Shaping a nanobody against a Sphingomicrobium NTF2 family protein

The target is a nuclear transport factor 2 family protein from Sphingomicrobium, possibly a single domain of it. The site spans strands, loops and a short stretch of helix, mixing hydrophobic side chains with charged ones.

Target sequence: MLSLLVAAISVPPPPPGDDRSAILATVTEVLDALMVGDAETARAHFAPEAIFPIVDARGAETRVVTLDLDAVLGFEREGLHQEPLGIPTVFQDGALAQVWVPYSFWVDGVKQHCGIDNATLVEQDGEWKITQMAFTMNSLDTCDALGAPTVANPDKVTP

Starting nanobody: QVQLQESGGGLVQAGGSLRLSCAASGQTSSILLMGWFRQAPGKEREFVALIILSNGKAYYADSVQGRFTISRDNAETTVYLQMNSLKPEDTAVYYCAANTRLSPGSLFDYDYWGQGTQVTVSS

Backbone model:
């Protein structure tokens, strides 16, 4: 815990203008907040008019709906929700960023689906804000090929 | 248990309008989400629109965006589908559906269904 959470000896600071660690942290912080129902923390990381394209590919036909932030914040939080991430790709050009990352979603240790989280972010007033969080929901038999995590969180720190 | 009853289907000419209703009964206070689906002969059932009952916000499939409006009456747990600028390809049996869960998975997979009402749009 100490060496990983304390940057005393590990990683040099990124070059000026390289915010990719902060960009990824914004996405992971918002996902953690959503999993525990912390709407105030989650909302702080989104632009006010953020959109959420949801692509359901679990069935025979792909279904798409685009929600707003209020709908997403209204999702049920019953049970232990976990959304571990696979290996992210983070792109940045100045004040614009994109994160593309495989995920799996779990409730009480039971995998529900997997997919890709795709976030678009902009830097506004010194803070990164998510303007779009799109995601796919894929059937369980596709998760390994997608690179989605195979366990909910083997090294979880309890709050 | 929740029961759903659609009404308002019928025959209408292309370019016309029709208003469908879905009355919910039973344990209606547990409903969080209602939607409309449609199925044309020989085709898969297709998502049309949904409404989140707590805030009345509505969401649509691309094929009906701008032409159809889903709305609700809080007092009766009744949901409406106003269909404008109807096209022959809108011809289908229209189903009302309801969920007592609000999650990404429940947006398209509903627990309770009505019997359906036929909408026929003639050219």

Numbering runs sequentially along each chain, without an antibody scheme. All structures and effects here are computed by comparing modelled interfaces, and none is measured. Substitutions are always in the binder, and each candidate is built from and compared with the incumbent, the best design so far.

We begin with Y59R and S103R. In CDR2, Y59 lies along target residues V65 to D68 and hydrogen-bonds to D68, while S103 in CDR3 only grazes target F75. Predicted affinity is much lower, and the model cannot place the nanobody reliably. Losing the tyrosine ring may matter, but either arginine could be responsible.

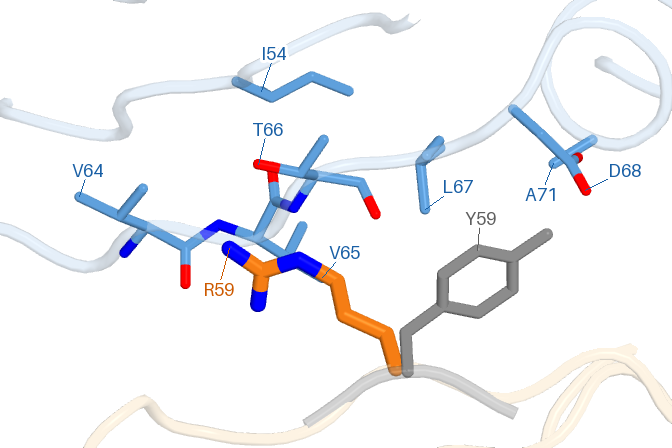
Y59R, overlaid on the earlier pose near target V65 to D68, with the old side chain gray, the new one orange and target residues blue. Each close-up shows one of several predicted models, with close polar atoms joined by dashes; the text follows the consensus of the predictions, so the two can differ.

Next, Y59F removes the hydroxyl from that tyrosine, and T100N replaces a CDR3 residue that brushes target E76. This pair has lower predicted affinity and an uncertain pose. Phenylalanine cannot supply the side-chain hydrogen bond to D68, a plausible cost, though T100N clouds the comparison.

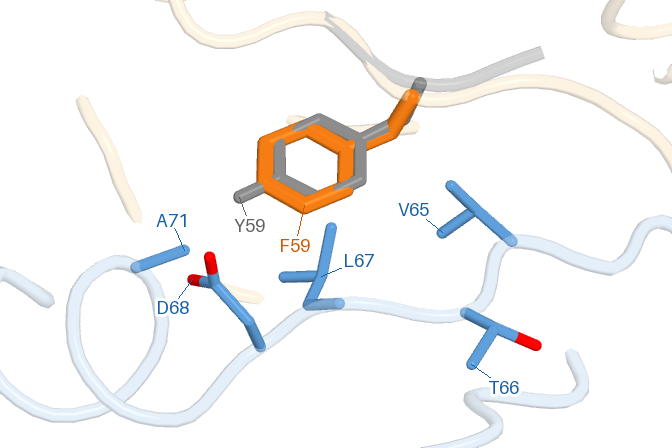
Y59F beside target V65 to D68 and A71.

Now take L32K and R101K. L32 in CDR1 has no lasting contact, and R101 in CDR3 rests against target E76. Predicted affinity is higher, making this the incumbent. K101 still meets E76 and K32 has no stable partner, so the contacts do not explain the gain.

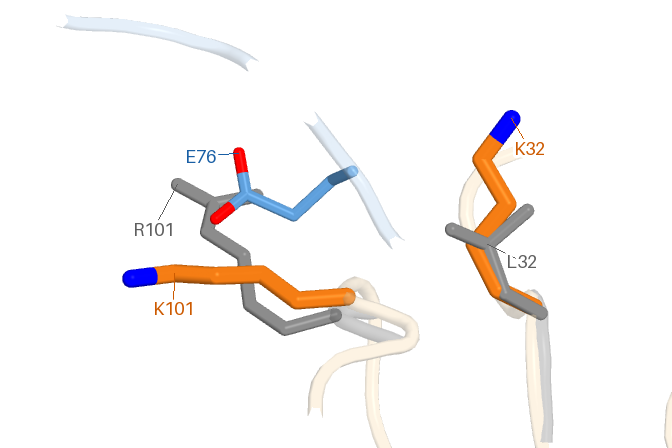
R101K and L32K with target E76.

The following candidate combines L53W, L102F and G105P. L53 in CDR2 makes no regular contact. In CDR3, L102 touches target G74 and F75 and pairs its backbone with that of E76, while G105 skims R58 and M137. Predicted affinity comes out higher, and all three are carried forward. F102 keeps those contacts, reaches A71 and adds hydrogen bonding to E76, and P105 settles against M137. W53 finds no consistent partner, but binder K32 now forms a salt bridge with E76, and binder F108 reaches I54. A broader ring and a stiffer loop may both help, though the credit cannot be divided.

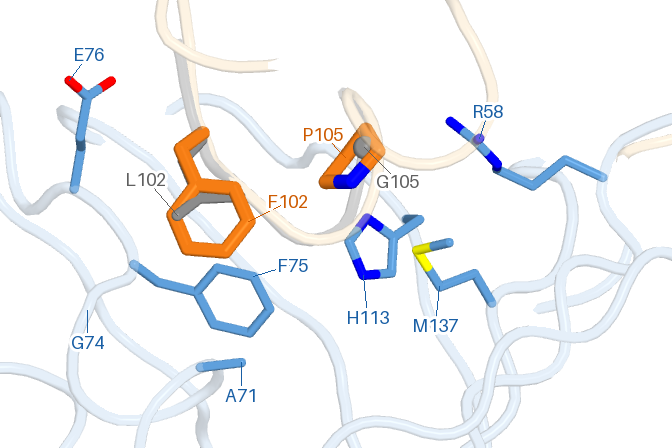
L102F and G105P among target A71, G74, F75, E76 and M137.

L107R changes a CDR3 leucine lying against target L67 and F75. The result is far lower predicted affinity, with no dependable pose. A charged group is probably poorly accommodated between these hydrophobic neighbors.

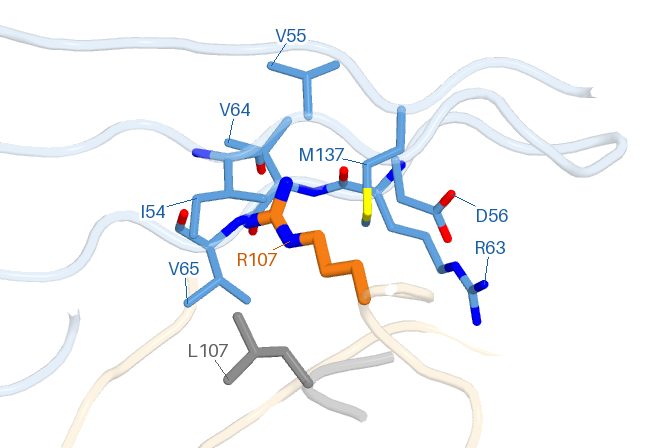
L107R, overlaid on the earlier pose near target I54, V65 and M137.

N99T alters a CDR3 residue with no persistent target contact. Predicted affinity is higher, so T99 joins the incumbent. It makes no lasting contact either, but binder P105 now reaches target H113, and L107 replaces F108 against target I54. The threonine may act indirectly, by adjusting the loop's shape.

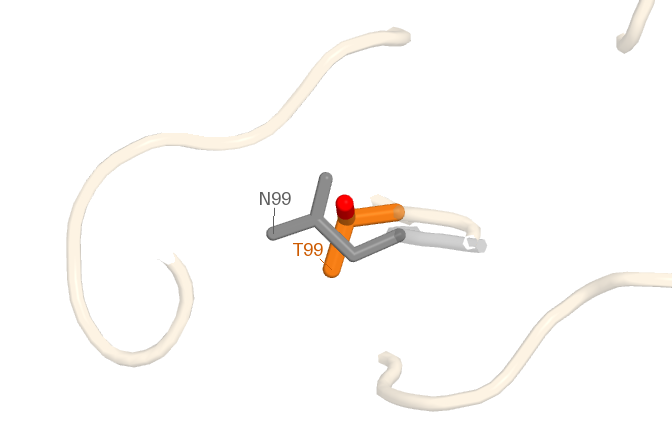
N99T, with no target residue close enough to draw.

Back in CDR2, I52T replaces an isoleucine that leans on target A71. Here predicted affinity is much lower. The smaller, more polar threonine no longer holds that contact, suggesting that this small hydrophobic patch on the helix matters.

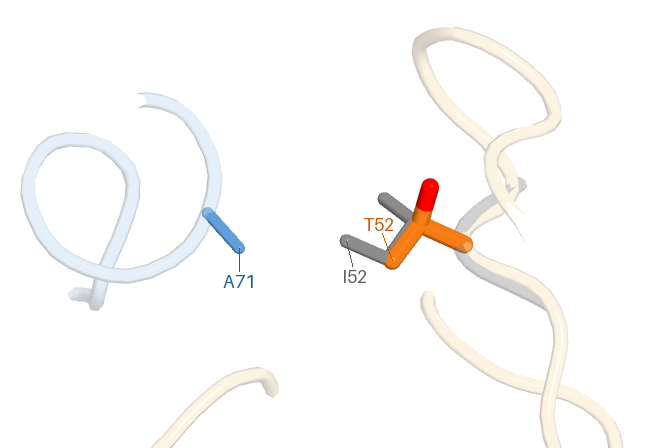
I52T opposite target A71.

Consider F102L, S103P and P105G together. F102 covers target A71 and G74 to E76, S103 grazes F75, and P105 touches H113 and M137. Predicted affinity is far lower, and the pose becomes unreliable. Undoing two earlier substitutions may cost packing, while the new proline may distort the backbone, and we cannot separate these effects.

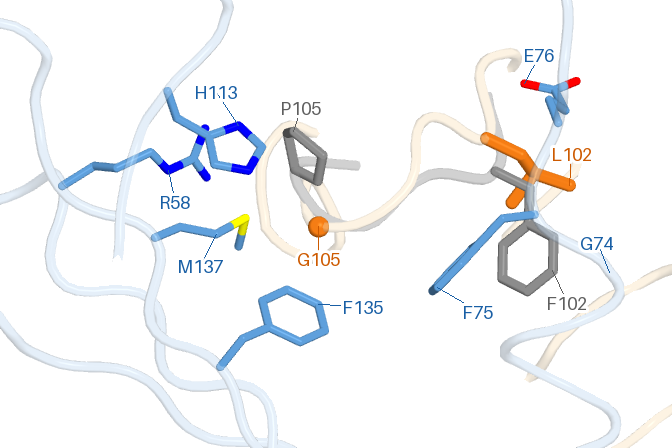
F102L and P105G, overlaid on the earlier pose near target F75, E76, H113 and M137.

Another candidate pairs S103I, at the edge of target F75, with F108W. In CDR3, F108 nestles among target D56, R63, V64, V65 and M137, and its backbone hydrogen-bonds to R63. Much lower predicted affinity follows, without a trustworthy pose. Tryptophan may fit this space poorly, although the isoleucine could also interfere.

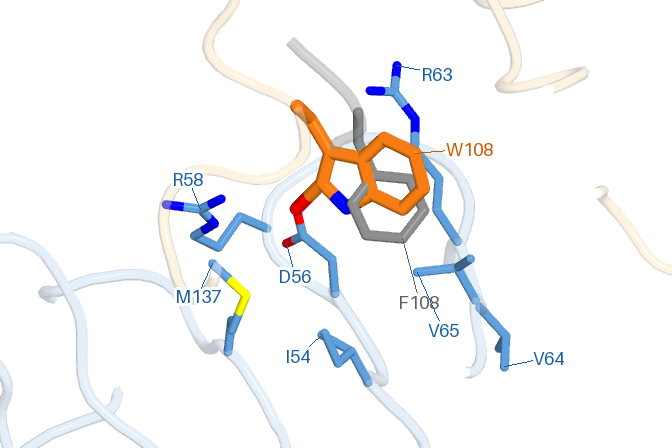
F108W among target D56, R63, V64, V65 and M137.

Then come K101R, P105G and F108R. K101 only brushes target E76, P105 meets H113 and M137, and F108 occupies the space beside R63 and V65. Predicted affinity is far lower, and the model settles on no clear placement. An arginine near target R58 and R63 could be repelled, and glycine could loosen the loop, but neither is tested alone.

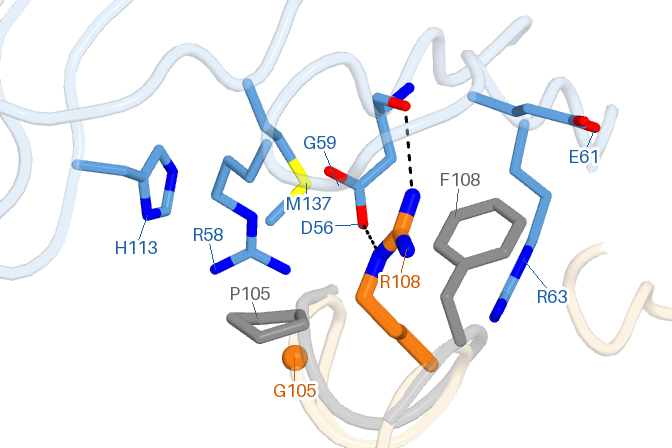
F108R and P105G near target D56, R58, R63, H113 and M137.

Y59M and F108Q replace two aromatic residues: the tyrosine, now against target L67, D68 and A71, and the phenylalanine over R63 to V65. For this pair, predicted affinity is much lower and the binding geometry uncertain. Flexible chains may be poor stand-ins for flat rings at either position.

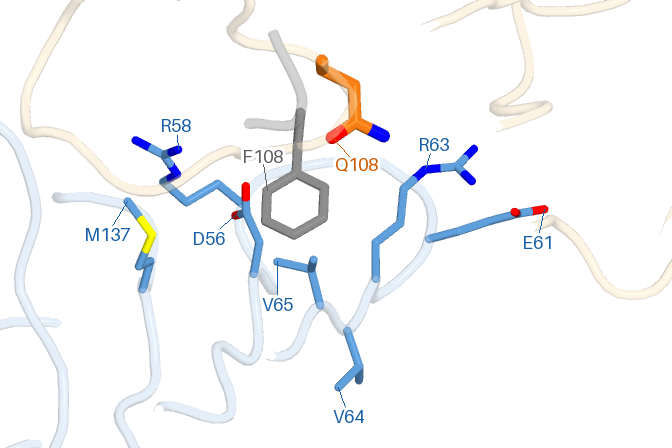
F108Q near target D56, R63, V64 and V65.

F108L changes that phenylalanine alone, at its contact with target D56, R63 to V65 and M137. Predicted affinity is far lower. Leucine retains only R63, including the backbone hydrogen bond. Binder P104 and P105 also lose M137, and L107 loses I54, although P105 gains a backbone hydrogen bond to R58. Hydrophobicity alone seems insufficient, and the phenyl ring's shape probably supports the surrounding loop.

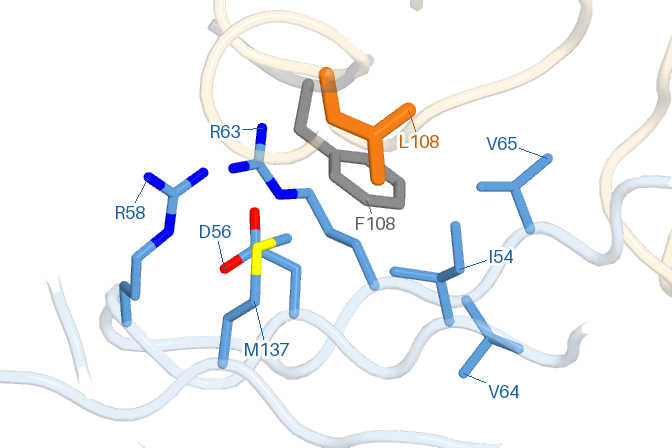
F108L among target I54, D56, R63, V65 and M137.

P104F replaces a CDR3 proline seated against target F75, F135 and M137. This candidate's predicted affinity is much lower. The new ring keeps those partners and adds target F105 and H113. Binder P105 shifts toward target R58 and F105, leaving H113 and M137, and L107 loses I54. The bulkier residue apparently gains its contacts by displacing its neighbors.

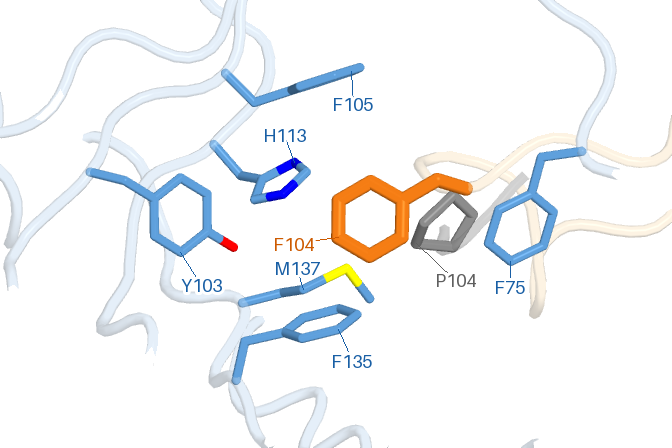
P104F among target F75, F105, H113, F135 and M137.

L50I reshapes a CDR2 side chain that only just reaches target V65. Predicted affinity is lower. Isoleucine touches V65 just as lightly, while binder F108 regains target I54 and P105 loses H113. The branching may nudge CDR3, but the contacts offer no clear explanation.

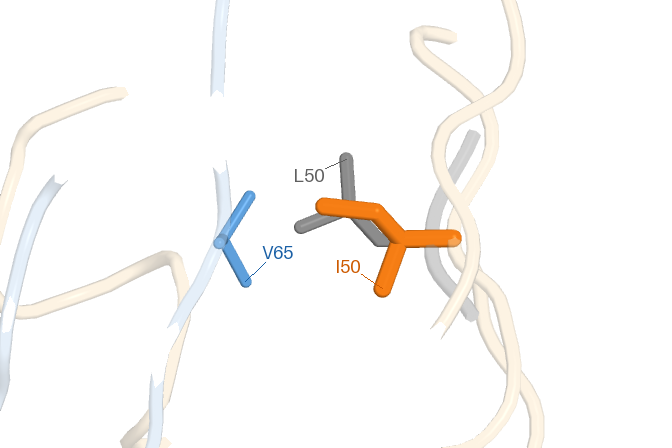
L50I beside target V65.

Y59S, T100D and S103D replace the tyrosine on target L67, D68 and A71 and the two light contacts with E76 and F75. Together they give far lower predicted affinity. S59 hydrogen-bonds to the backbone of target T66 but loses the tyrosine's contacts, and both aspartates remain peripheral. Binder L50 and F108 gain V65 and I54 respectively, while P105 loses H113 and L107 loses F75. The missing ring and added negative charge near E76 are both plausible causes.

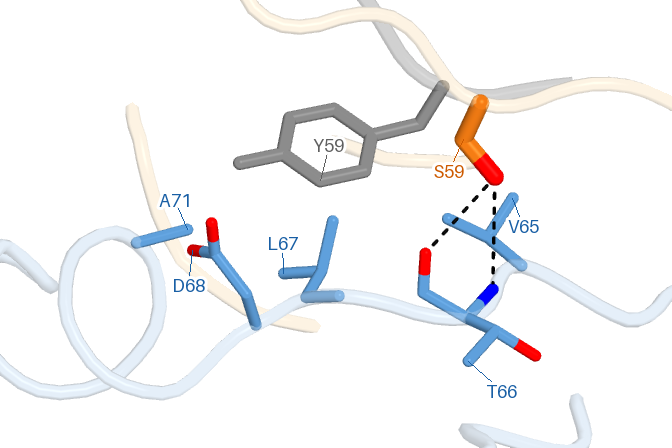
Y59S beside target V65 to D68 and A71.

The overall best design carries L32K, L53W, N99T, R101K, L102F and G105P. Its modelled interface is confident, and its predicted affinity is much higher than that of the starting nanobody.

Final sequence: QVQLQESGGGLVQAGGSLRLSCAASGQTSSIKLMGWFRQAPGKEREFVALIIWSNGKAYYADSVQGRFTISRDNAETTVYLQMNSLKPEDTAVYYCAATTKFSPPSLFDYDYWGQGTQVTVSS

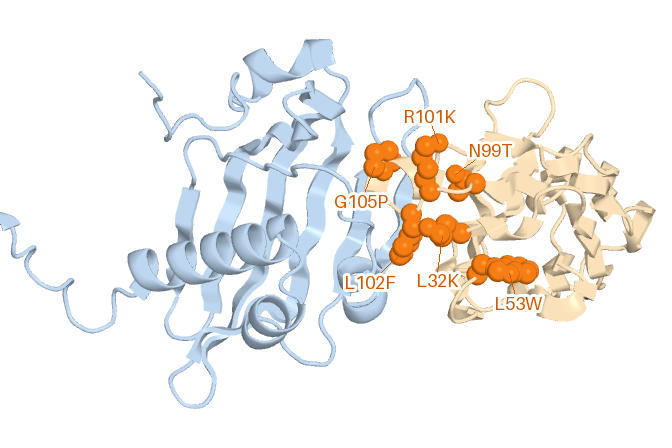
The final complex, with the target pale blue, the binder pale orange and side chains that differ from the start as orange spheres.

For this target, the predictions favor a closely fitted, hydrophobic CDR3. Single substitutions support phenylalanine at binder position 108 over target R63 to V65, leucine at 107 against I54, L67 and F75, and a compact proline at 104 against F75, F135 and M137. They also support threonine at 99, away from the surface, and isoleucine at 52 against target A71 with leucine at 50 nearby. Binder F102, P105 and Y59 appear favorable too, though they are only ever changed alongside other residues.

Around this core, the modelled complex has salt bridges from binder K32 to target E76, K57 to D68, and D109 to R58 and R63, whose individual value is untested. The predictions argue against charge at 107, bulk at 104, a small polar residue at 52 and giving up the phenyl ring at 108. A side chain that touches more of the target is not necessarily favored if it unseats the rest of the loop.